The target is sarcosine oxidase subunit gamma from Rubellimicrobium.

Target sequence: MADAVTLAEPLGMIGLRGDHGDERVRAAVVGLTGTAFPERLRIEGTSQRGVAWMSPDELLIFVPRSEVALAVDRLATDLAGLHHLVTDVSDMRVCVRIEGPDAREVLAKLSPADLHPDVFGPGLFRRSRLGQLAAAFWLEGEGARVICFRSVADYAVALLRQSAADGAVGHF

Starting minibinder sequence: GEEDKEKAEKKAKKIAKKAVKSEVLYYGEDEEDLKEQYKEDIISLIKNRGYPKELLSKYFFKIFYLLN

This is the structural model for those sequences.
């Protein structure tokens, strides 16, 4: 059970601030990821290649780590002249993997977000907190993924492992 | 029935409004969408999940206090 929570391999992560309604912004994102553009509270694609809605003017884009420099350059070129900010955040963030059928409950014990299957499932993305840590999370594969700041990665893994070890409390 | 669900929803909205006000420090003043998400979550937890006090009290002391 504690082994179900591990730090993922380094991901390529790009923060993009800009106008979600601008067709050039939307085309640049879709062209880079090969996914649909994410509406409010959604992630399209996966942690290997995809894009998540972070806020009304912020996206988190996933590409393979080796592609980040080229992806940043492509976005800067495609959005030239627009008010935007493109930032390689790969070294600022980590991804924690929670594997197995209990991933939902592991998160629910730590987050104020409502994670019941009626309102939270595949394709949905939540920016919230785990205990006092800022975190984002979504369901992927047979479990969940958590993004948090690298500076708290070890603490986040330990916190999630403790939640997993405490067992289910009938949250769902 | 229908009237009972409406009462529960009104109570949930009142509690959620108070909870959002008390959690401003965690979300900041410029994080209005996160505050709205939190409010929606509180309403859903109360209306659709009941009041799982044990879970809420462990991690969300202010929410537990508001529910009582």
């Amino acid at each position: 059970m504690a082994d179900a929570v591990t730090l993922a391999e380094p991901l390529g992560m790009i923060g993009l601030r800009g106008d979600h309604g601008d067709e050039r912004v939307r085309a640049a994102v879709v062209g880079l990821t090969g996914t649909a553009f994410p509406e409010r509270l959604r992630i399209e694609g996966t942690s290997q290649r995809g894009v998540a809605w972070m806020s009304p003017d912020e996206l988190l884009i996933f590409v393979p780590r080796s592609e980040v420099a080229l992806a940043v350059d492509r976005l800067a070129t495609d959005l030239a002249g627009l008010h935007h900010l493109v930032t390689d955040v790969s070294d600022m963030r980590v991804c924690v993997r929670i594997e197995g059928p209990d991933a939902r409950e592991v998160l629910a014990k730590l987050s104020p977000a409502d994670l019941h299957p009626d309102v939270f499932g595949p394709g949905l993305f939540r920016r919230s907190r785990l205990g006092q840590l800022a975190a984002a999370f979504w369901l992927e594969g047979e479990g969940a993924r958590v993004i948090c700041f690298r500076s708290v990665a070890d603490y986040a893994v330990a916190l999630l492992r403790q939640s997993a070890a405490d067992g289910a409390v009938g949250h769902f | 029935g229908e009237e009972d669900k409406e009462k529960a929803e009104k109570k949930a909205k009142k509690i959620a409004k108070k909870a959002v006000k008390s959690e401003v420090l965690y979300y900041g003043e410029d994080e209005e969408d996160l505050k709205e998400q939190y409010k929606e979550d509180i309403i859903s937890l109360i209306k659709n999940r009941g009041y799982p006090k044990e879970l809420l009290s462990k991690y969300f002391f202010k929410i537990f206090y508001l529910l009582n």

Every structure and binding outcome here is a computed prediction, and none has been measured.

## Mutant 1: positions 38 and 41

Changing Y to T at position 38 and D to E at position 41, both in the binder's second helix, is predicted to diminish binding relative to the starting design, the initial baseline. One substitution removes an aromatic ring and the other lengthens an acid. Neither design docks reliably, so contacts cannot explain the difference.

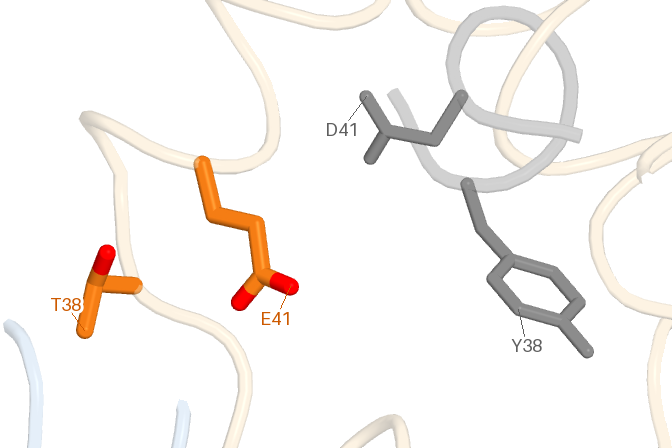
Y to T at position 38 and D to E at position 41, with the old binder laid onto the new pose, old side chains gray, new ones orange and no target residue (otherwise blue) close enough to draw. These views use one predicted model apiece and draw its polar contacts as dashes; some don't hold up in repeat predictions, and the text doesn't count them.

## Mutant 2: positions 21 and 62

With K to A at position 21 in helix 1 and K to E at position 62 in helix 3, the binder ranks worse. It loses positive charge, but there is still no dependable pose to interpret. The starting design remains the baseline.

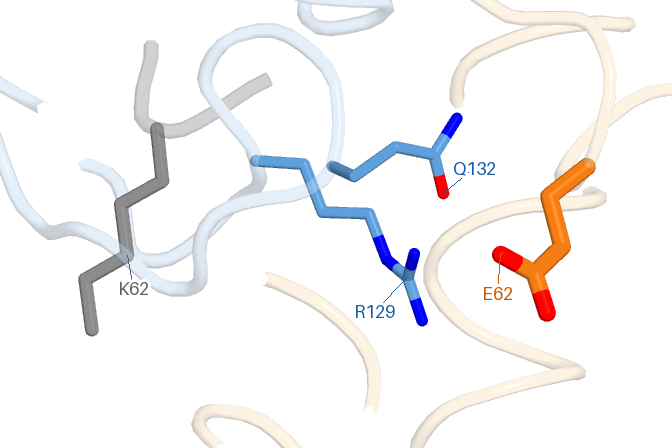
K to E at position 62 with target R129 and Q132, the old binder laid onto the new pose.

## Mutant 3: positions 38 and 60

This mutant pairs Y to I at position 38 with F to W at position 60, in a loop, and underperforms in silico. Its placement on the target is also uncertain, leaving the cause unknown. Both substitutions are dropped.

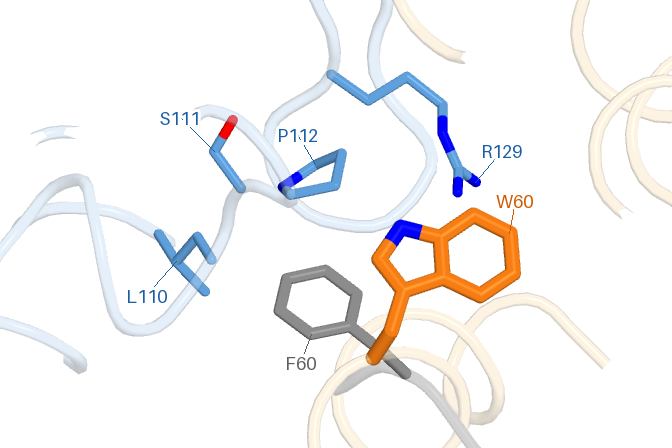
F to W at position 60 with target L110, S111, P112 and R129.

## Mutant 4: positions 14 and 22

Substituting K to W at position 14 and S to L at position 22, both in helix 1, is predicted to boost binding greatly. A well-defined pose appears, in which binder W14 rests against target H171 and binder L22 against target P112.

Tryptophan offers a broad face to a histidine ring, and leucine suits proline's nonpolar ring, so the pair plausibly anchors the helix. Neither can be credited alone. Both are carried into the new baseline.

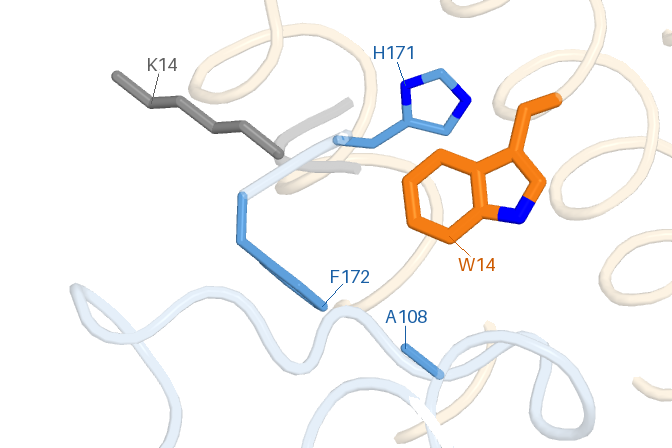
K to W at position 14 with target A108, H171 and F172, the old binder laid onto the new pose.

## Mutant 5: positions 25 and 49

Combining L to D at position 25 in helix 1 with R to P at position 49 in helix 2 is computed to be highly unfavorable. In the baseline, binder L25 lies against target R129. Binder R49 forms salt bridges with target D114 and D118 and a hydrogen bond to target H116.

The mutant has no reliable pose and is discarded. Aspartate offers little of leucine's nonpolar surface, while proline removes a complementary charge and can distort a helix. Either could be responsible.

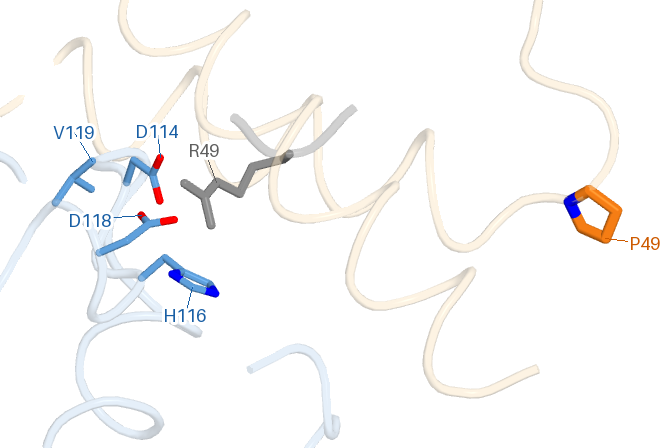
R to P at position 49 with target D114, H116 and D118, the mutant laid onto the baseline pose.

## Mutant 6: positions 33 and 41

In helix 2, D to P at position 33 and D to N at position 41 are predicted to destabilize the complex severely. Binder D33 ordinarily forms a salt bridge with target R40 and touches target W53 and P56. Binder D41 pairs with target R126, touches target A113 and hydrogen-bonds to the backbone of target D114.

Both replacements are neutral, so lost pairing with the arginines may explain why docking becomes uncertain. The baseline keeps its aspartates.

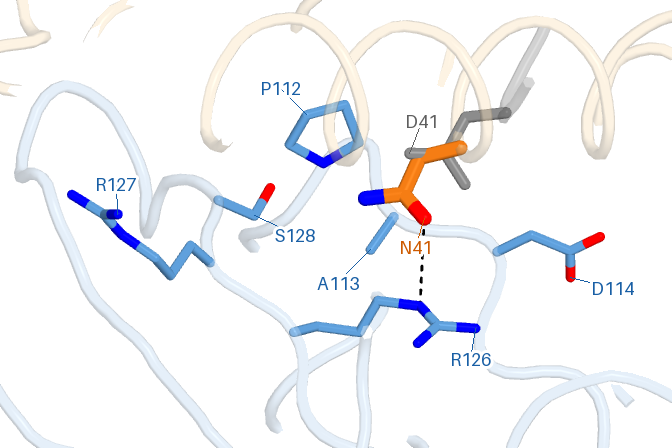
D to N at position 41 with target A113, D114 and R126.

## Mutant 7: positions 25 and 45

A binder carrying L to F at position 25 and L to Y at position 45 ranks far worse. The baseline leucines, on helices 1 and 2, meet target R129 and D114 respectively, whereas the mutant settles into no clear position. The larger, stiffer rings may crowd the interface, and neither is retained.

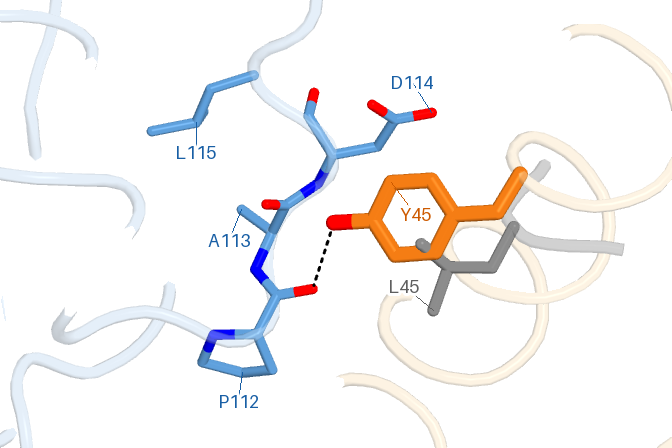
L to Y at position 45 with target P112, A113, D114 and L115.

## Mutant 8: positions 23 and 59

Changing E to A at position 23 in helix 1 and Y to F at position 59 in a loop leaves predicted binding essentially unchanged. Neither position consistently touches the target before or after, which probably explains why a charge and a hydroxyl can be spared. The baseline stays as it is.

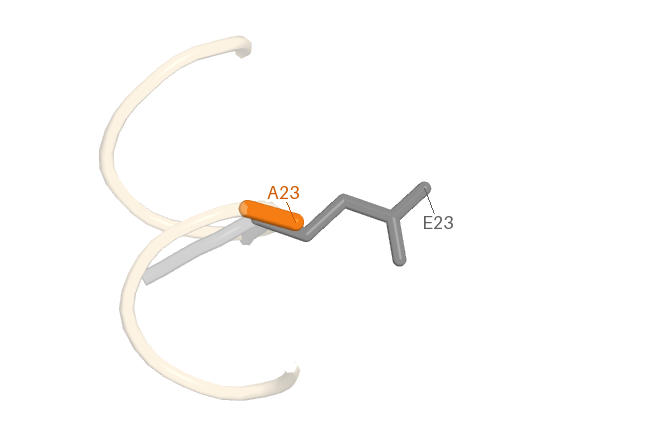
E to A at position 23, with no target residue near enough to draw.

## Mutant 9: positions 14 and 25

Together, W to Y at position 14 and L to Y at position 25 are computed to be unfavorable. Binder Y14 still leans on target H171 and adds hydrogen bonds to it and to the backbone of target A108. Binder Y25 reaches target P112 as well as R129.

Elsewhere, binder Q37 gains a hydrogen bond to target R126, but binder K21 loses its contact with target P112 and its hydrogen bond to the target G131 backbone. Those losses, or the smaller ring at position 14, may outweigh the gains. New hydrogen bonds need not improve a design, and the baseline stands.

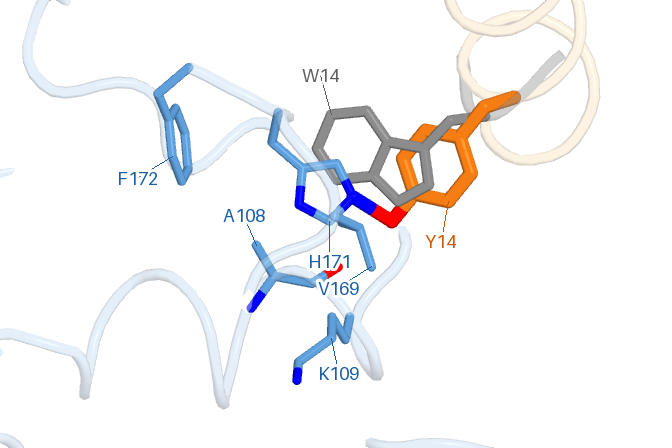
W to Y at position 14 with target A108, K109, V169 and H171.

## Mutant 10: positions 14 and 31

Introducing W to E at position 14 and E to D at position 31 is predicted to diminish binding. Binder E14 touches target V169, where the tryptophan met target H171. In the binder's loop, E31 forms a salt bridge with target R127, which the shorter D31 only grazes.

Lost aromatic surface and reduced reach probably both matter, although the mutant still docks. Neither substitution is kept.

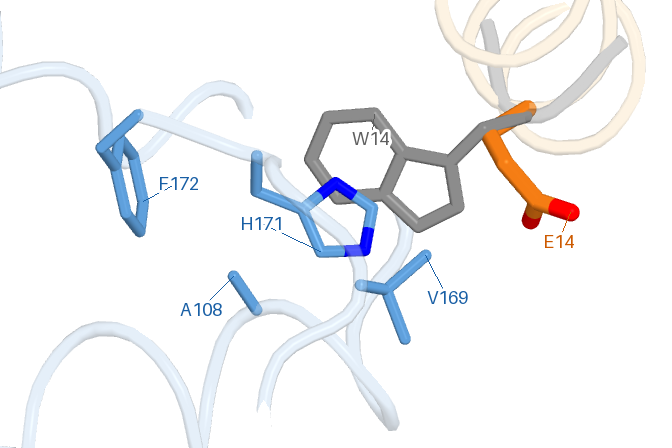
W to E at position 14 with target A108, V169, H171 and F172.

## Mutant 11: positions 47 and 62

With K to E at position 47 in helix 2 and K to E at position 62 in helix 3, the mutant outperforms the baseline in silico. Contacts do not explain this: neither site makes lasting contact with the target in either design, and binder R49 even loses its hydrogen bond to target H116.

A shift in overall charge or in the binder's internal electrostatics is a possible cause. The position 62 substitution also appears in mutant 2, which ranks worse, so it is no guarantee of improvement. Both glutamates join W14 and L22 in the new baseline.

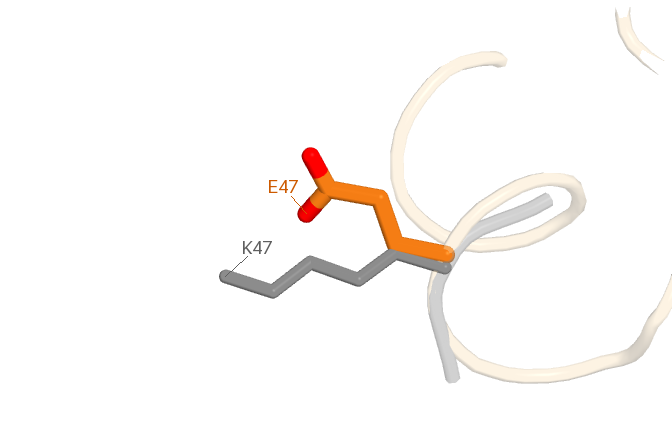
K to E at position 47, with no target residue within drawing range.

## Mutant 12: positions 14 and 49

The pairing of W to E at position 14 with R to A at position 49 ranks far worse and is not carried forward. In the baseline, binder W14 lies against target K109 and H171, while binder R49 touches target H116 and bridges to target D114 and D118.

The mutant lacks a dependable pose. Since mutant 10 still docks with E14, losing the arginine probably contributes, though the two backgrounds differ.

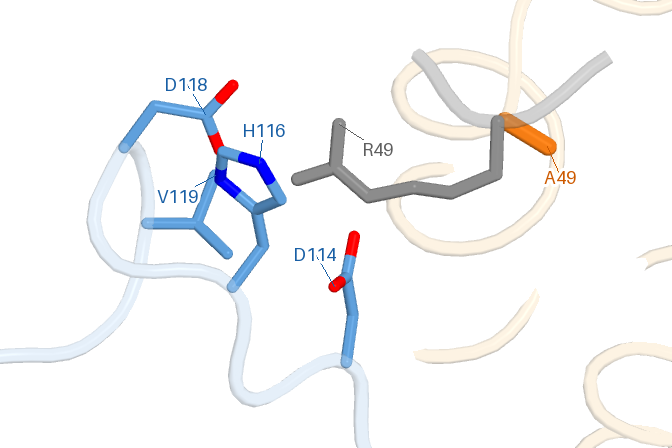
R to A at position 49 with target D114, H116 and D118, the mutant laid onto the baseline pose.

## Mutant 13: positions 14 and 45

Substituting W to L at position 14 and L to M at position 45 is predicted to destabilize the complex greatly. Binder W14's contacts with target K109 and H171, and binder L45's with target D114, give way to uncertain docking. Both replacements are hydrophobic, which suggests that shape matters at one or both sites. The baseline is unchanged.

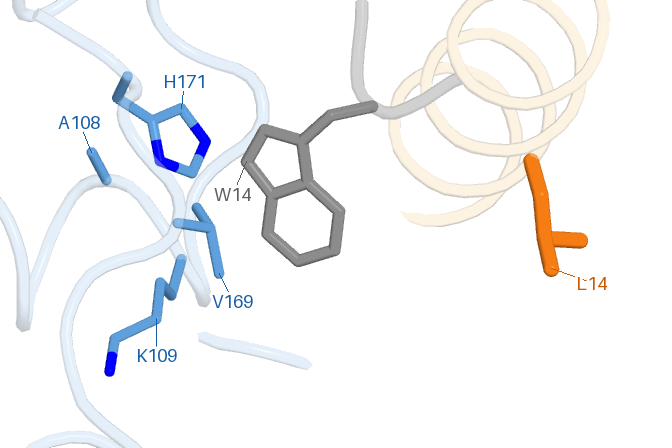
W to L at position 14 with target A108, K109, V169 and H171, the mutant laid onto the baseline pose.

## Mutant 14: positions 33 and 41

This mutant carries D to N at position 33 and D to F at position 41, and it underperforms in silico by a wide margin. Neither new side chain can replace the aspartates' salt bridges to target R40 and R126, and no clear pose emerges. As in mutant 6, charge seems important at one or both positions, though phenylalanine's bulk may also interfere. The aspartates stay.

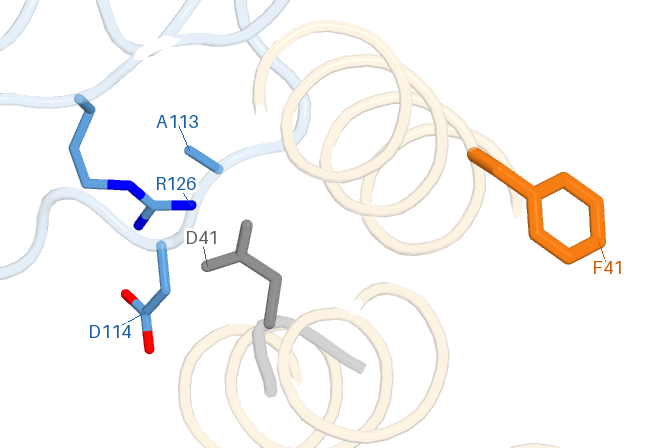
D to F at position 41 with target A113, D114 and R126, the mutant laid onto the baseline pose.

## Mutant 15: positions 22 and 31

Changing L to E at position 22 and E to D at position 31 is computed to be strongly unfavorable. The baseline sets binder L22 against target P112 and pairs binder E31 with target R127, but the mutant cannot be placed reliably and is set aside.

Because mutant 10 docks with D31, suspicion falls mainly on E22. A carboxylate is costly to bury against a proline ring.

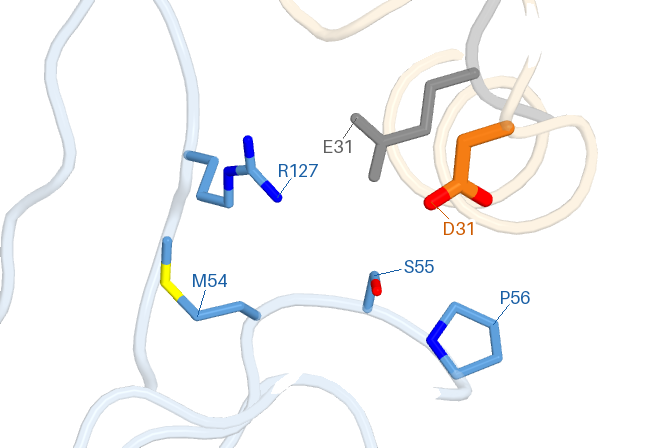
E to D at position 31 with target M54, S55, P56 and R127.

## Mutant 16: positions 25 and 45

Together, L to D at position 25 and L to R at position 45 are predicted to diminish binding sharply. The binder's leucines touch target R129 and D114 respectively, so the new charges look complementary, yet docking becomes uncertain. Charged residues also have carbon atoms to pack against, and a leucine may use that surface better than an opposite charge does. Both leucines are retained.

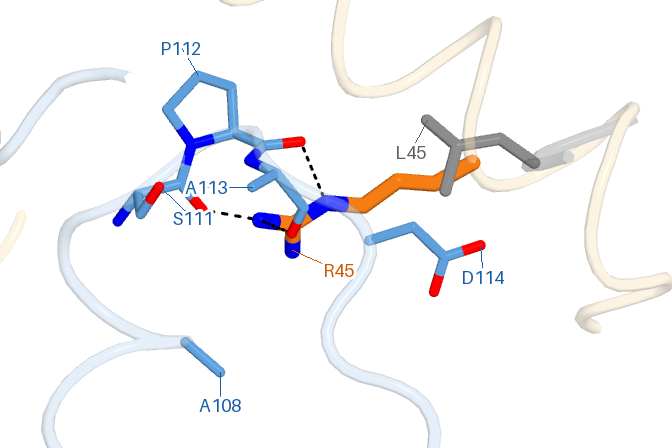
L to R at position 45 with target S111, P112, A113 and D114.

## What the predictions favor

The best design is mutant 11, which ranks far better than the start and has a confidently modelled interface. It carries K to W at position 14, S to L at position 22, and K to E at positions 47 and 62.

Final sequence: GEEDKEKAEKKAKWIAKKAVKLEVLYYGEDEEDLKEQYKEDIISLIENRGYPKELLSKYFFEIFYLLN

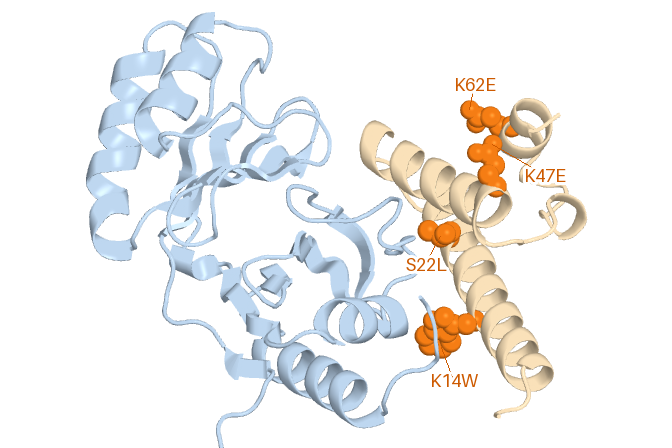
The final complex, with the target pale blue, the binder pale orange and side chains that differ from the start as orange spheres.

On binder helix 1, the predictions favor tryptophan at position 14 against target K109 and H171, and leucines at positions 22 and 25 against target P112 and R129. Binder K18 and K21 support this patch by touching target P112 and hydrogen-bonding to the target backbone.

Along the binder's loop and helix 2, they favor matched charges with enough reach. Binder E31 pairs with target R127, binder D33 and E40 with target R40, binder D41 with target R126, and binder R49 with target D114 and D118. Binder S44 and L45 also gather around target D114. Away from the interface, glutamates at positions 47 and 62 are favored as a pair.

Because substitutions come in pairs, preferences at single positions remain inferences. With that caution, the predictions argue against shrinking binder W14, putting charges or aromatic rings in place of L22, L25 or L45 as tried here, shortening E31, or neutralizing D33, D41 and R49.